A phenylalanine, set in a helix among proline, isoleucine and arginine neighbours, was the most distinctive residue of the site studied on this bacterial phosphoesterase. Nearby loops added aspartates and further nonpolar side chains.

The target sequence was: MGHRARKKKVKIGIISDSHDDIPATQQAIRIMKEHGCGFLIHAGDLCSPFIARIIRESGLQHAAVFGNNDGDRIALSRIIDITAAPRRIEVDGRIVAIFHEPLMNDCIDPSRVNVLIYGHTHIQETARRQNMVIVNPGALSGILVDRKTCAFYDTKTGEVESVEI

The starting design, a 64-residue minibinder, was: MSKRLRKLLKFFAANSPLHLAYFLKVARESGDPEEVREVGRDMIDTTARHARQILEAAEEDRRQ

Structure prediction before any mutation:
Amino acid sequence: MGHRARKKKVKIGIISDSHDDIPATQQAIRIMKEHGCGFLIHAGDLCSPFIARIIRESGLQHAAVFGNNDGDRIALSRIIDITAAPRRIEVDGRIVAIFHEPLMNDCIDPSRVNVLIYGHTHIQETARRQNMVIVNPGALSGILVDRKTCAFYDTKTGEVESVEI
Amino acid sequence: MSKRLRKLLKFFAANSPLHLAYFLKVARESGDPEEVREVGRDMIDTTARHARQILEAAEEDRRQ
């Protein structure tokens, strides 16, 4: 009956712009685990290798992109699965496009991408263009914002929830 | 004291001990001198960046 490993469809936890904020990153991961997330996406500006180590040590499957303030790219790449933006991945049958800066968002074909994730602006956003959801999770850094947020994308329903940290 | 400087001081107080604790754990438990050097460098660089932010904020407050 349940020989497949997954108990339910994967929720994707989405964070961005952590800017070295360890307690905020730890809390976001704690919330992700409590909500049953099986995949973490970081949309850039981590920035220190310590944030990358926290993500790795969480045990969550993950993908990330570099932001404009991620200076030690070699160190980050040795610790976690991180590439330059734009990045396209597939999670549980959903096509995910990950940017840091929203430079080419209008050029993305909504029929080919289920969720477009970006960061950089530090402004939480959830929008829809046809069947494509557009998500900025907001920033995690207590230096940058008063209201720290993350987002969850439900691969089963296509719905997005924003959560304050 | 400005809100920005207060936030930076609170941020530094919360984060700096965690960088140090992680580094000390690596230094004690790692058998790889290269790993110890790398984490130590990361701690120094990260701490310097945050200290610089505090200095800039404090200088900005003094001008106002």

Every structure and outcome described here was computed, and none was tested by experiment.

The binder met the target with two helices. The first ran from target Asp146 and Ile143, past Ile22 and Pro23, to Phe50 and Glu57. The second lay across target Phe50 and made charged contacts with Arg78, Arg53 and Asp20. Each variant was made from the best design so far, the incumbent, and compared with it.

## Variant 1: positions 7, 13 and 18

With arginine in place of Lys7, arginine in place of Ala13 and tyrosine in place of Leu18, the binder came out ahead in the prediction. Arg7 kept the lysine's salt bridge to target Asp146, while also lying against Ile143, Leu144 and Val145 and hydrogen bonding to the Leu144 backbone. Tyr18 covered target Ile22 and Pro23 as leucine had, and position 13 made no lasting contact in either form. The new contacts suggested a role for Arg7, although its effect was not isolated. All three changes were carried forward.

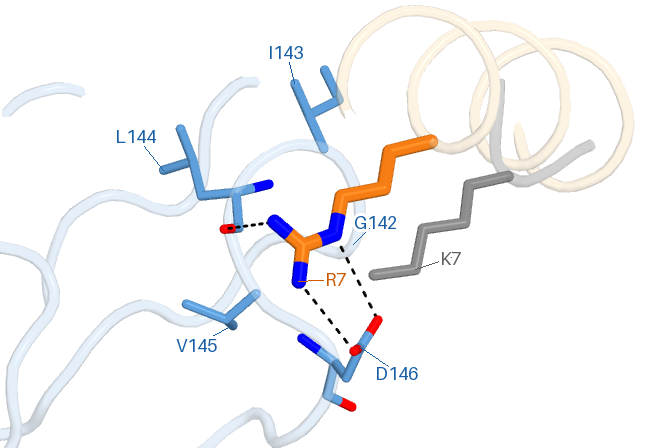
Arginine (orange) in place of binder Lys7 (gray), with target residues Gly142 to Asp146 in blue. These views use one predicted model apiece and draw its polar contacts as dashes; the text counts only contacts that most of the models share.

## Variant 2: position 11

Arginine in place of binder Phe11 was predicted to weaken binding. The ring had rested on target Asp20, Asp21 and Ile143, whereas arginine touched target His19 and Ile143. Binder Asn15 gained contacts, but Arg7 lost its hold on target Leu144, Val145 and Asp146, which may have been the greater cost. The incumbent stood.

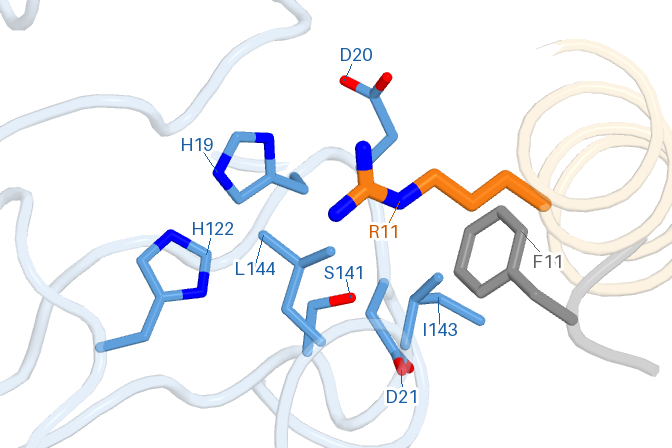
Arginine in place of binder Phe11, near target His19, Asp20, Asp21 and Ile143.

## Variant 3: positions 7, 8 and 49

A binder with isoleucine in place of Arg7, glutamine in place of Leu8 and alanine in place of Arg49 came out far behind in the prediction. It could not be placed reliably on the target. The original residues had supplied salt bridges to target Asp146 and Asp20 and nonpolar contact with Ile143, and the loss of any of these could have contributed.

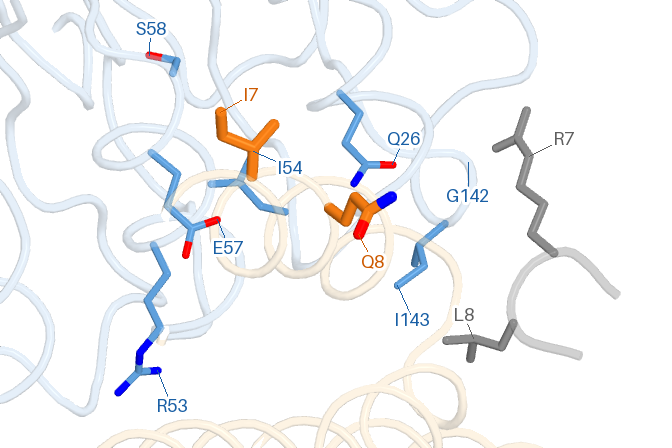
Isoleucine and glutamine in place of binder Arg7 and Leu8, overlaid on the incumbent's pose, with target residues including Gly142 and Ile143.

## Variant 4: position 15

Glutamate in place of binder Asn15 was computed to be strongly unfavorable. Like asparagine, it touched target Asp21 and Pro23 and hydrogen bonded to the Ile22 backbone, but it also brought a negative charge close to Asp21. Repulsion was the likely cause, suggesting that a neutral amide better suited this acidic loop.

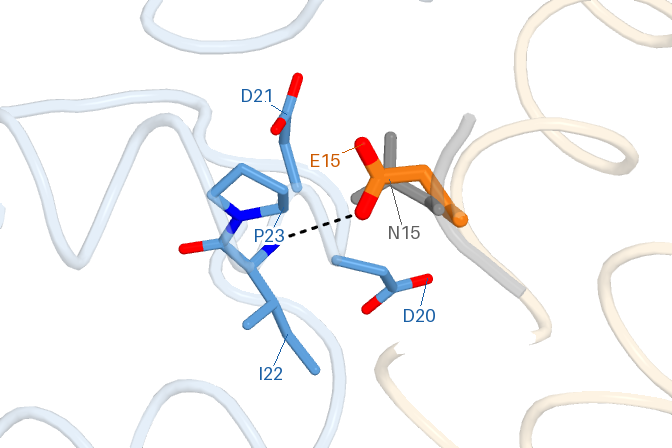
Glutamate in place of binder Asn15, beside target Asp20, Asp21, Ile22 and Pro23.

## Variant 5: position 49

Methionine in place of binder Arg49 was predicted to weaken binding greatly. Arginine had formed a salt bridge with target Asp20, which the uncharged methionine only grazed. This single change implied that the charge pair mattered, and that its removal could also have hurt variant 3.

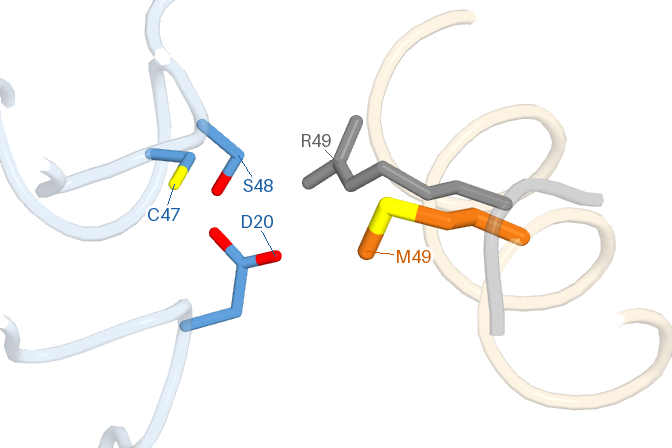
Methionine in place of binder Arg49, with target Asp20, Cys47 and Ser48.

## Variant 6: position 43

With histidine in place of Met43, the binder came out behind in the prediction. Both side chains lay against target Phe50, but binder His19 lost contact with that ring, and binder Thr46 with target Asp20. Flexible, nonpolar methionine probably fitted around Phe50 better than a rigid, polar imidazole.

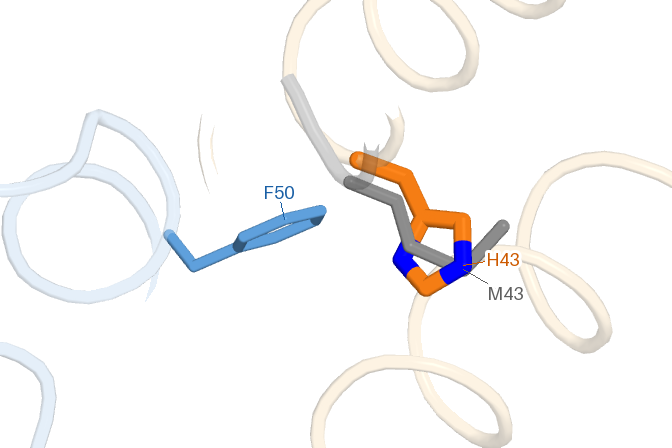
Histidine in place of binder Met43, next to target Phe50.

## Variant 7: position 8

Isoleucine in place of binder Leu8 left predicted binding about the same. Either isomer touched target Ile143. Elsewhere, gains and losses may have cancelled: binder Phe12 reached target Ile143, for example, while binder Arg7 lost its hydrogen bond to target Leu144. The incumbent kept leucine.

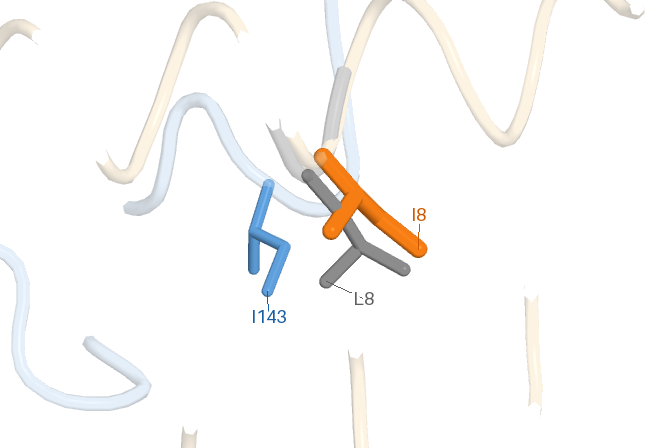
Isoleucine in place of binder Leu8, beside target Ile143.

## Variant 8: position 38

Isoleucine in place of binder Glu38 was computed to be roughly neutral. In the incumbent, the glutamate only brushed target Arg53, and isoleucine did likewise. So marginal a contact apparently made little demand on side-chain chemistry, and the change was not adopted.

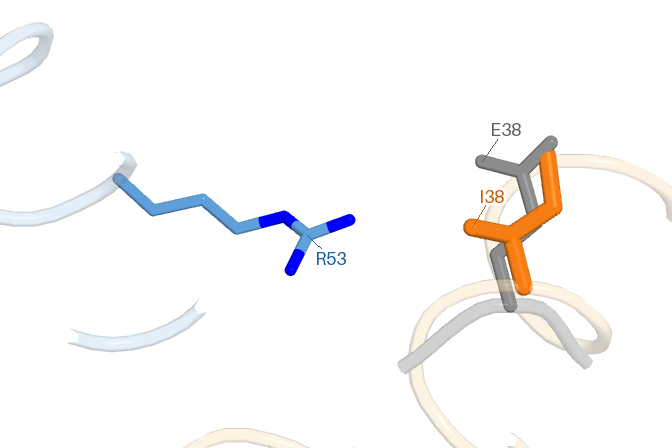
Isoleucine in place of binder Glu38, with target Arg53.

## Variant 9: positions 18, 38 and 43

Histidine in place of Tyr18, leucine in place of Glu38 and histidine in place of Met43 together put the binder behind in the prediction. His18 gave up the tyrosine's contacts with target Ile22 and Pro23, while Leu38 scarcely reached target Arg53 and His43 stayed on target Phe50. Binder His19 and Tyr22 came away from Phe50 as binder Phe23 moved onto it. His43 had been unfavorable alone, so the share owed to His18 remained uncertain.

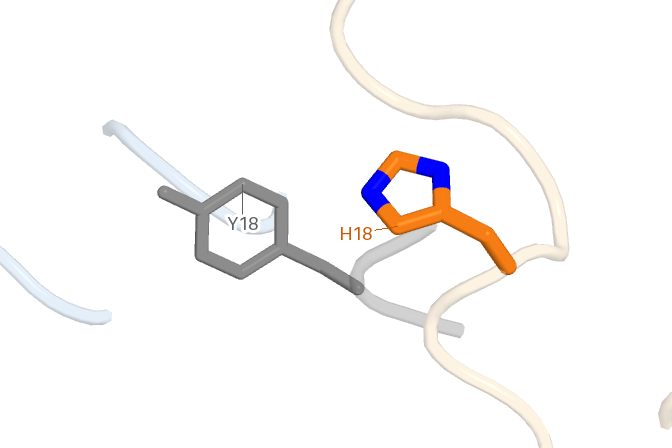
Histidine in place of binder Tyr18, with the earlier binder overlaid on the new pose and no target residue near enough to draw.

## Variant 10: position 18

Methionine in place of binder Tyr18 was computed to be unfavorable. It preserved the contacts with target Ile22 and Pro23, although binder Asn15 no longer touched target Asp21. A broad aromatic ring may have covered this patch better, but the contacts offered no clear explanation.

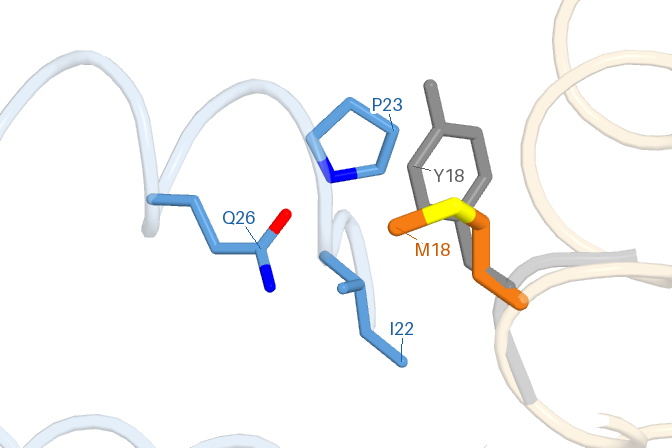
Methionine in place of binder Tyr18, near target Ile22, Pro23 and Gln26.

## Variant 11: position 19

Glutamate in place of binder His19 was predicted to weaken binding severely. The histidine had lain against target Ile22 and Phe50 and hydrogen bonded to the Asp20 backbone, whereas the variant had no dependable bound arrangement. A carboxylate would presumably have been costly to bury among nonpolar side chains, particularly beside an acidic loop.

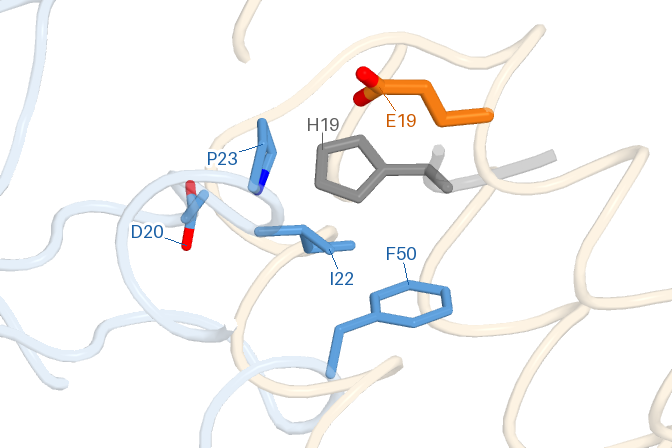
Glutamate in place of binder His19, overlaid on the incumbent's pose, with target Asp20, Ile22, Pro23 and Phe50.

## Variant 12: position 19

Methionine in place of binder His19 was predicted to strengthen binding. It retained the contacts with target Ile22 and Phe50 but gave up the hydrogen bond to the Asp20 backbone, which binder Asn15 now engaged instead. Taken with the glutamate result, this suggested that position 19 was best served by a nonpolar side chain. The variant became the incumbent.

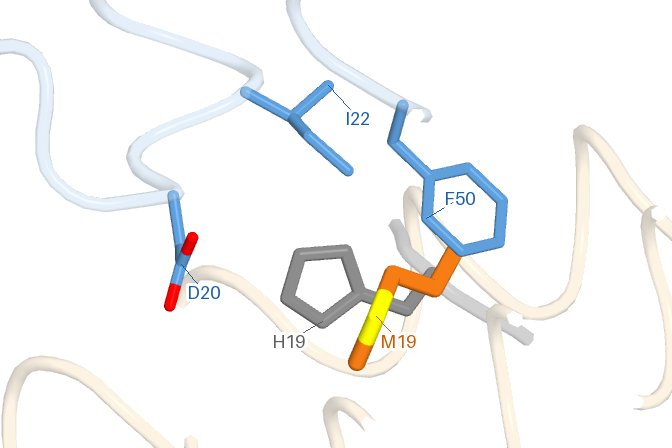
Methionine in place of binder His19, among target Asp20, Ile22 and Phe50.

## Variant 13: position 42

With arginine in place of Asp42, the binder came out far behind in the prediction. Aspartate had rested on target Pro49 and Phe50 and paired with Arg53, despite lying near the like charge of Asp72. Arginine kept the packing and paired with Asp72, while binder Glu35 took up target Arg53. These plausible contacts did not readily explain the loss, though the original bridge beside Phe50 may have been worth more than its replacements.

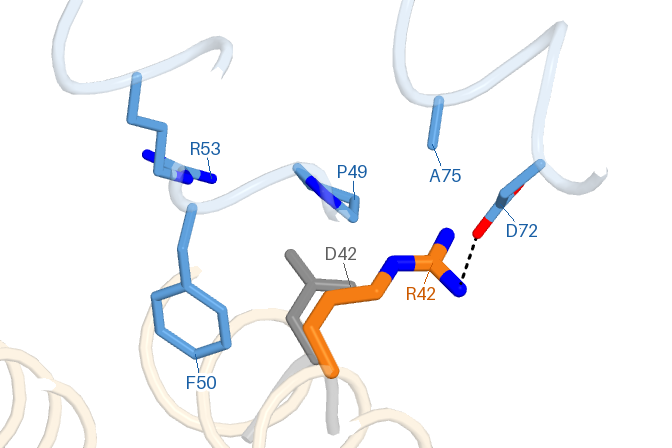
Arginine in place of binder Asp42, with target Pro49, Phe50, Arg53 and Asp72.

## Variant 14: positions 14, 18 and 42

In the binder, leucine in place of Ala14, glutamate in place of Tyr18 and leucine in place of Asp42 were together computed to be highly unfavorable. No trustworthy pose emerged. The changes added bulk where alanine had skimmed target Pro23, put a charge where tyrosine had covered Ile22 and Pro23, and removed the partner of target Arg53. Their effects could not be separated.

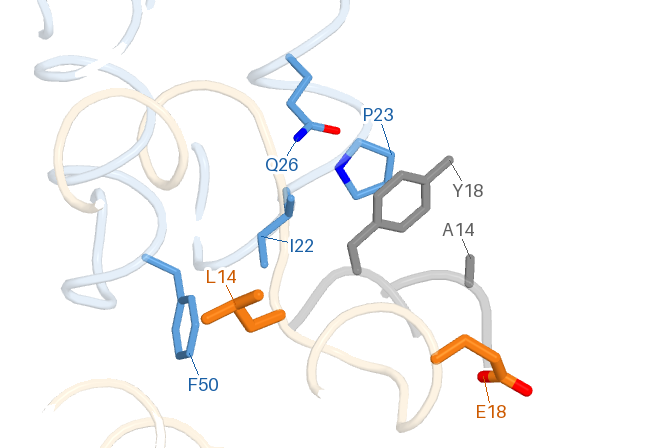
Glutamate and leucine in place of binder Tyr18 and Ala14, overlaid on the incumbent's pose, with target Ile22, Pro23, Gln26 and Phe50.

## Variant 15: position 42

Tryptophan in place of binder Asp42 was predicted to weaken binding sharply, and the variant's placement was uncertain. The indole could not form the salt bridge to target Arg53 and may have crowded Pro49 and Phe50. As with arginine, the result pointed to a preference for a small, acidic side chain.

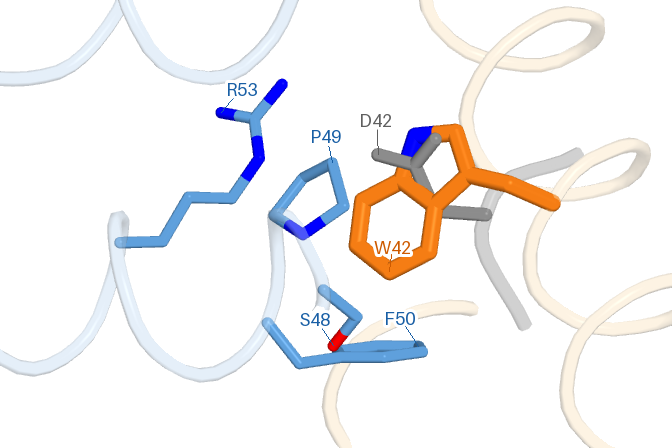
Tryptophan in place of binder Asp42, overlaid on the incumbent's pose, with target Ser48, Pro49, Phe50 and Arg53.

## Variant 16: position 11

Arginine in place of binder Phe11, now alongside Met19, was computed to be favorable. It kept the ring's contacts with target Asp20 and Ile143, left Asp21, and hydrogen bonded to the backbone of target His19. Binder Arg7 gained a hydrogen bond to the target Gly142 backbone and, unlike in variant 2, held its salt bridge to Asp146. The two backgrounds differed only at position 19, so methionine there may have let the helix accommodate both arginines. The change was kept.

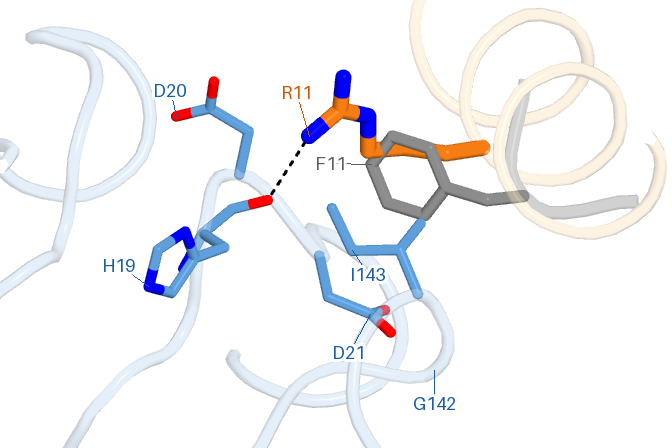
Arginine in place of binder Phe11, near target His19, Asp20, Asp21, Gly142 and Ile143.

## The resulting design and the target's preferences

Variant 16 was the best overall and came out far ahead of the starting design in the prediction, with a confidently modelled interface. It carried the new residues Arg7, Arg11, Arg13, Tyr18 and Met19.

Its sequence was: MSKRLRRLLKRFRANSPYMLAYFLKVARESGDPEEVREVGRDMIDTTARHARQILEAAEEDRRQ

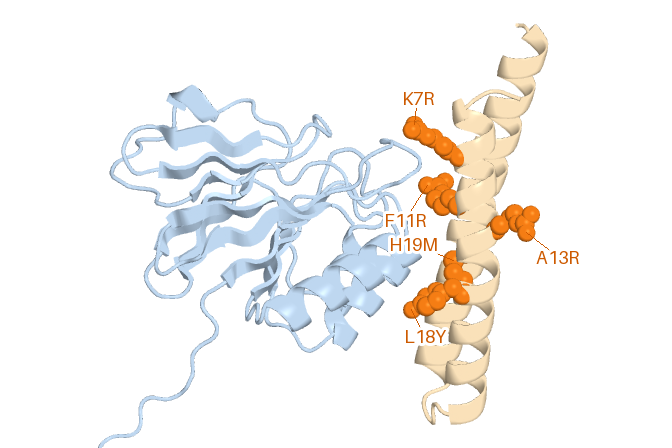
The final complex, with the target in pale blue, the binder in pale orange and side chains differing from the start as orange spheres.

The predictions favored a nonpolar centre, with binder Met19, Tyr22, Val39 and Met43 around target Phe50, and Tyr18 on target Ile22 and Ile54. Methionine was preferred to histidine at both 19 and 43, and tyrosine to methionine at 18. Either leucine or isoleucine served at position 8, against target Ile143, and position 38 tolerated the loss of its charge.

Around that centre, the predictions favored specific polar partners: a short acid at binder position 42 for target Arg53, arginine at 49 for target Asp20, a basic residue at 7 for target Asp146, and a neutral amide at 15 for the backbone near target Asp20. Arginine at 11 helped with methionine at 19 but hurt with histidine there, so a change rejected in one background could merit testing in another. The changes most clearly disfavored were an acid at 15 or 19, the loss of Arg49, and a large, nonacidic side chain in place of Asp42.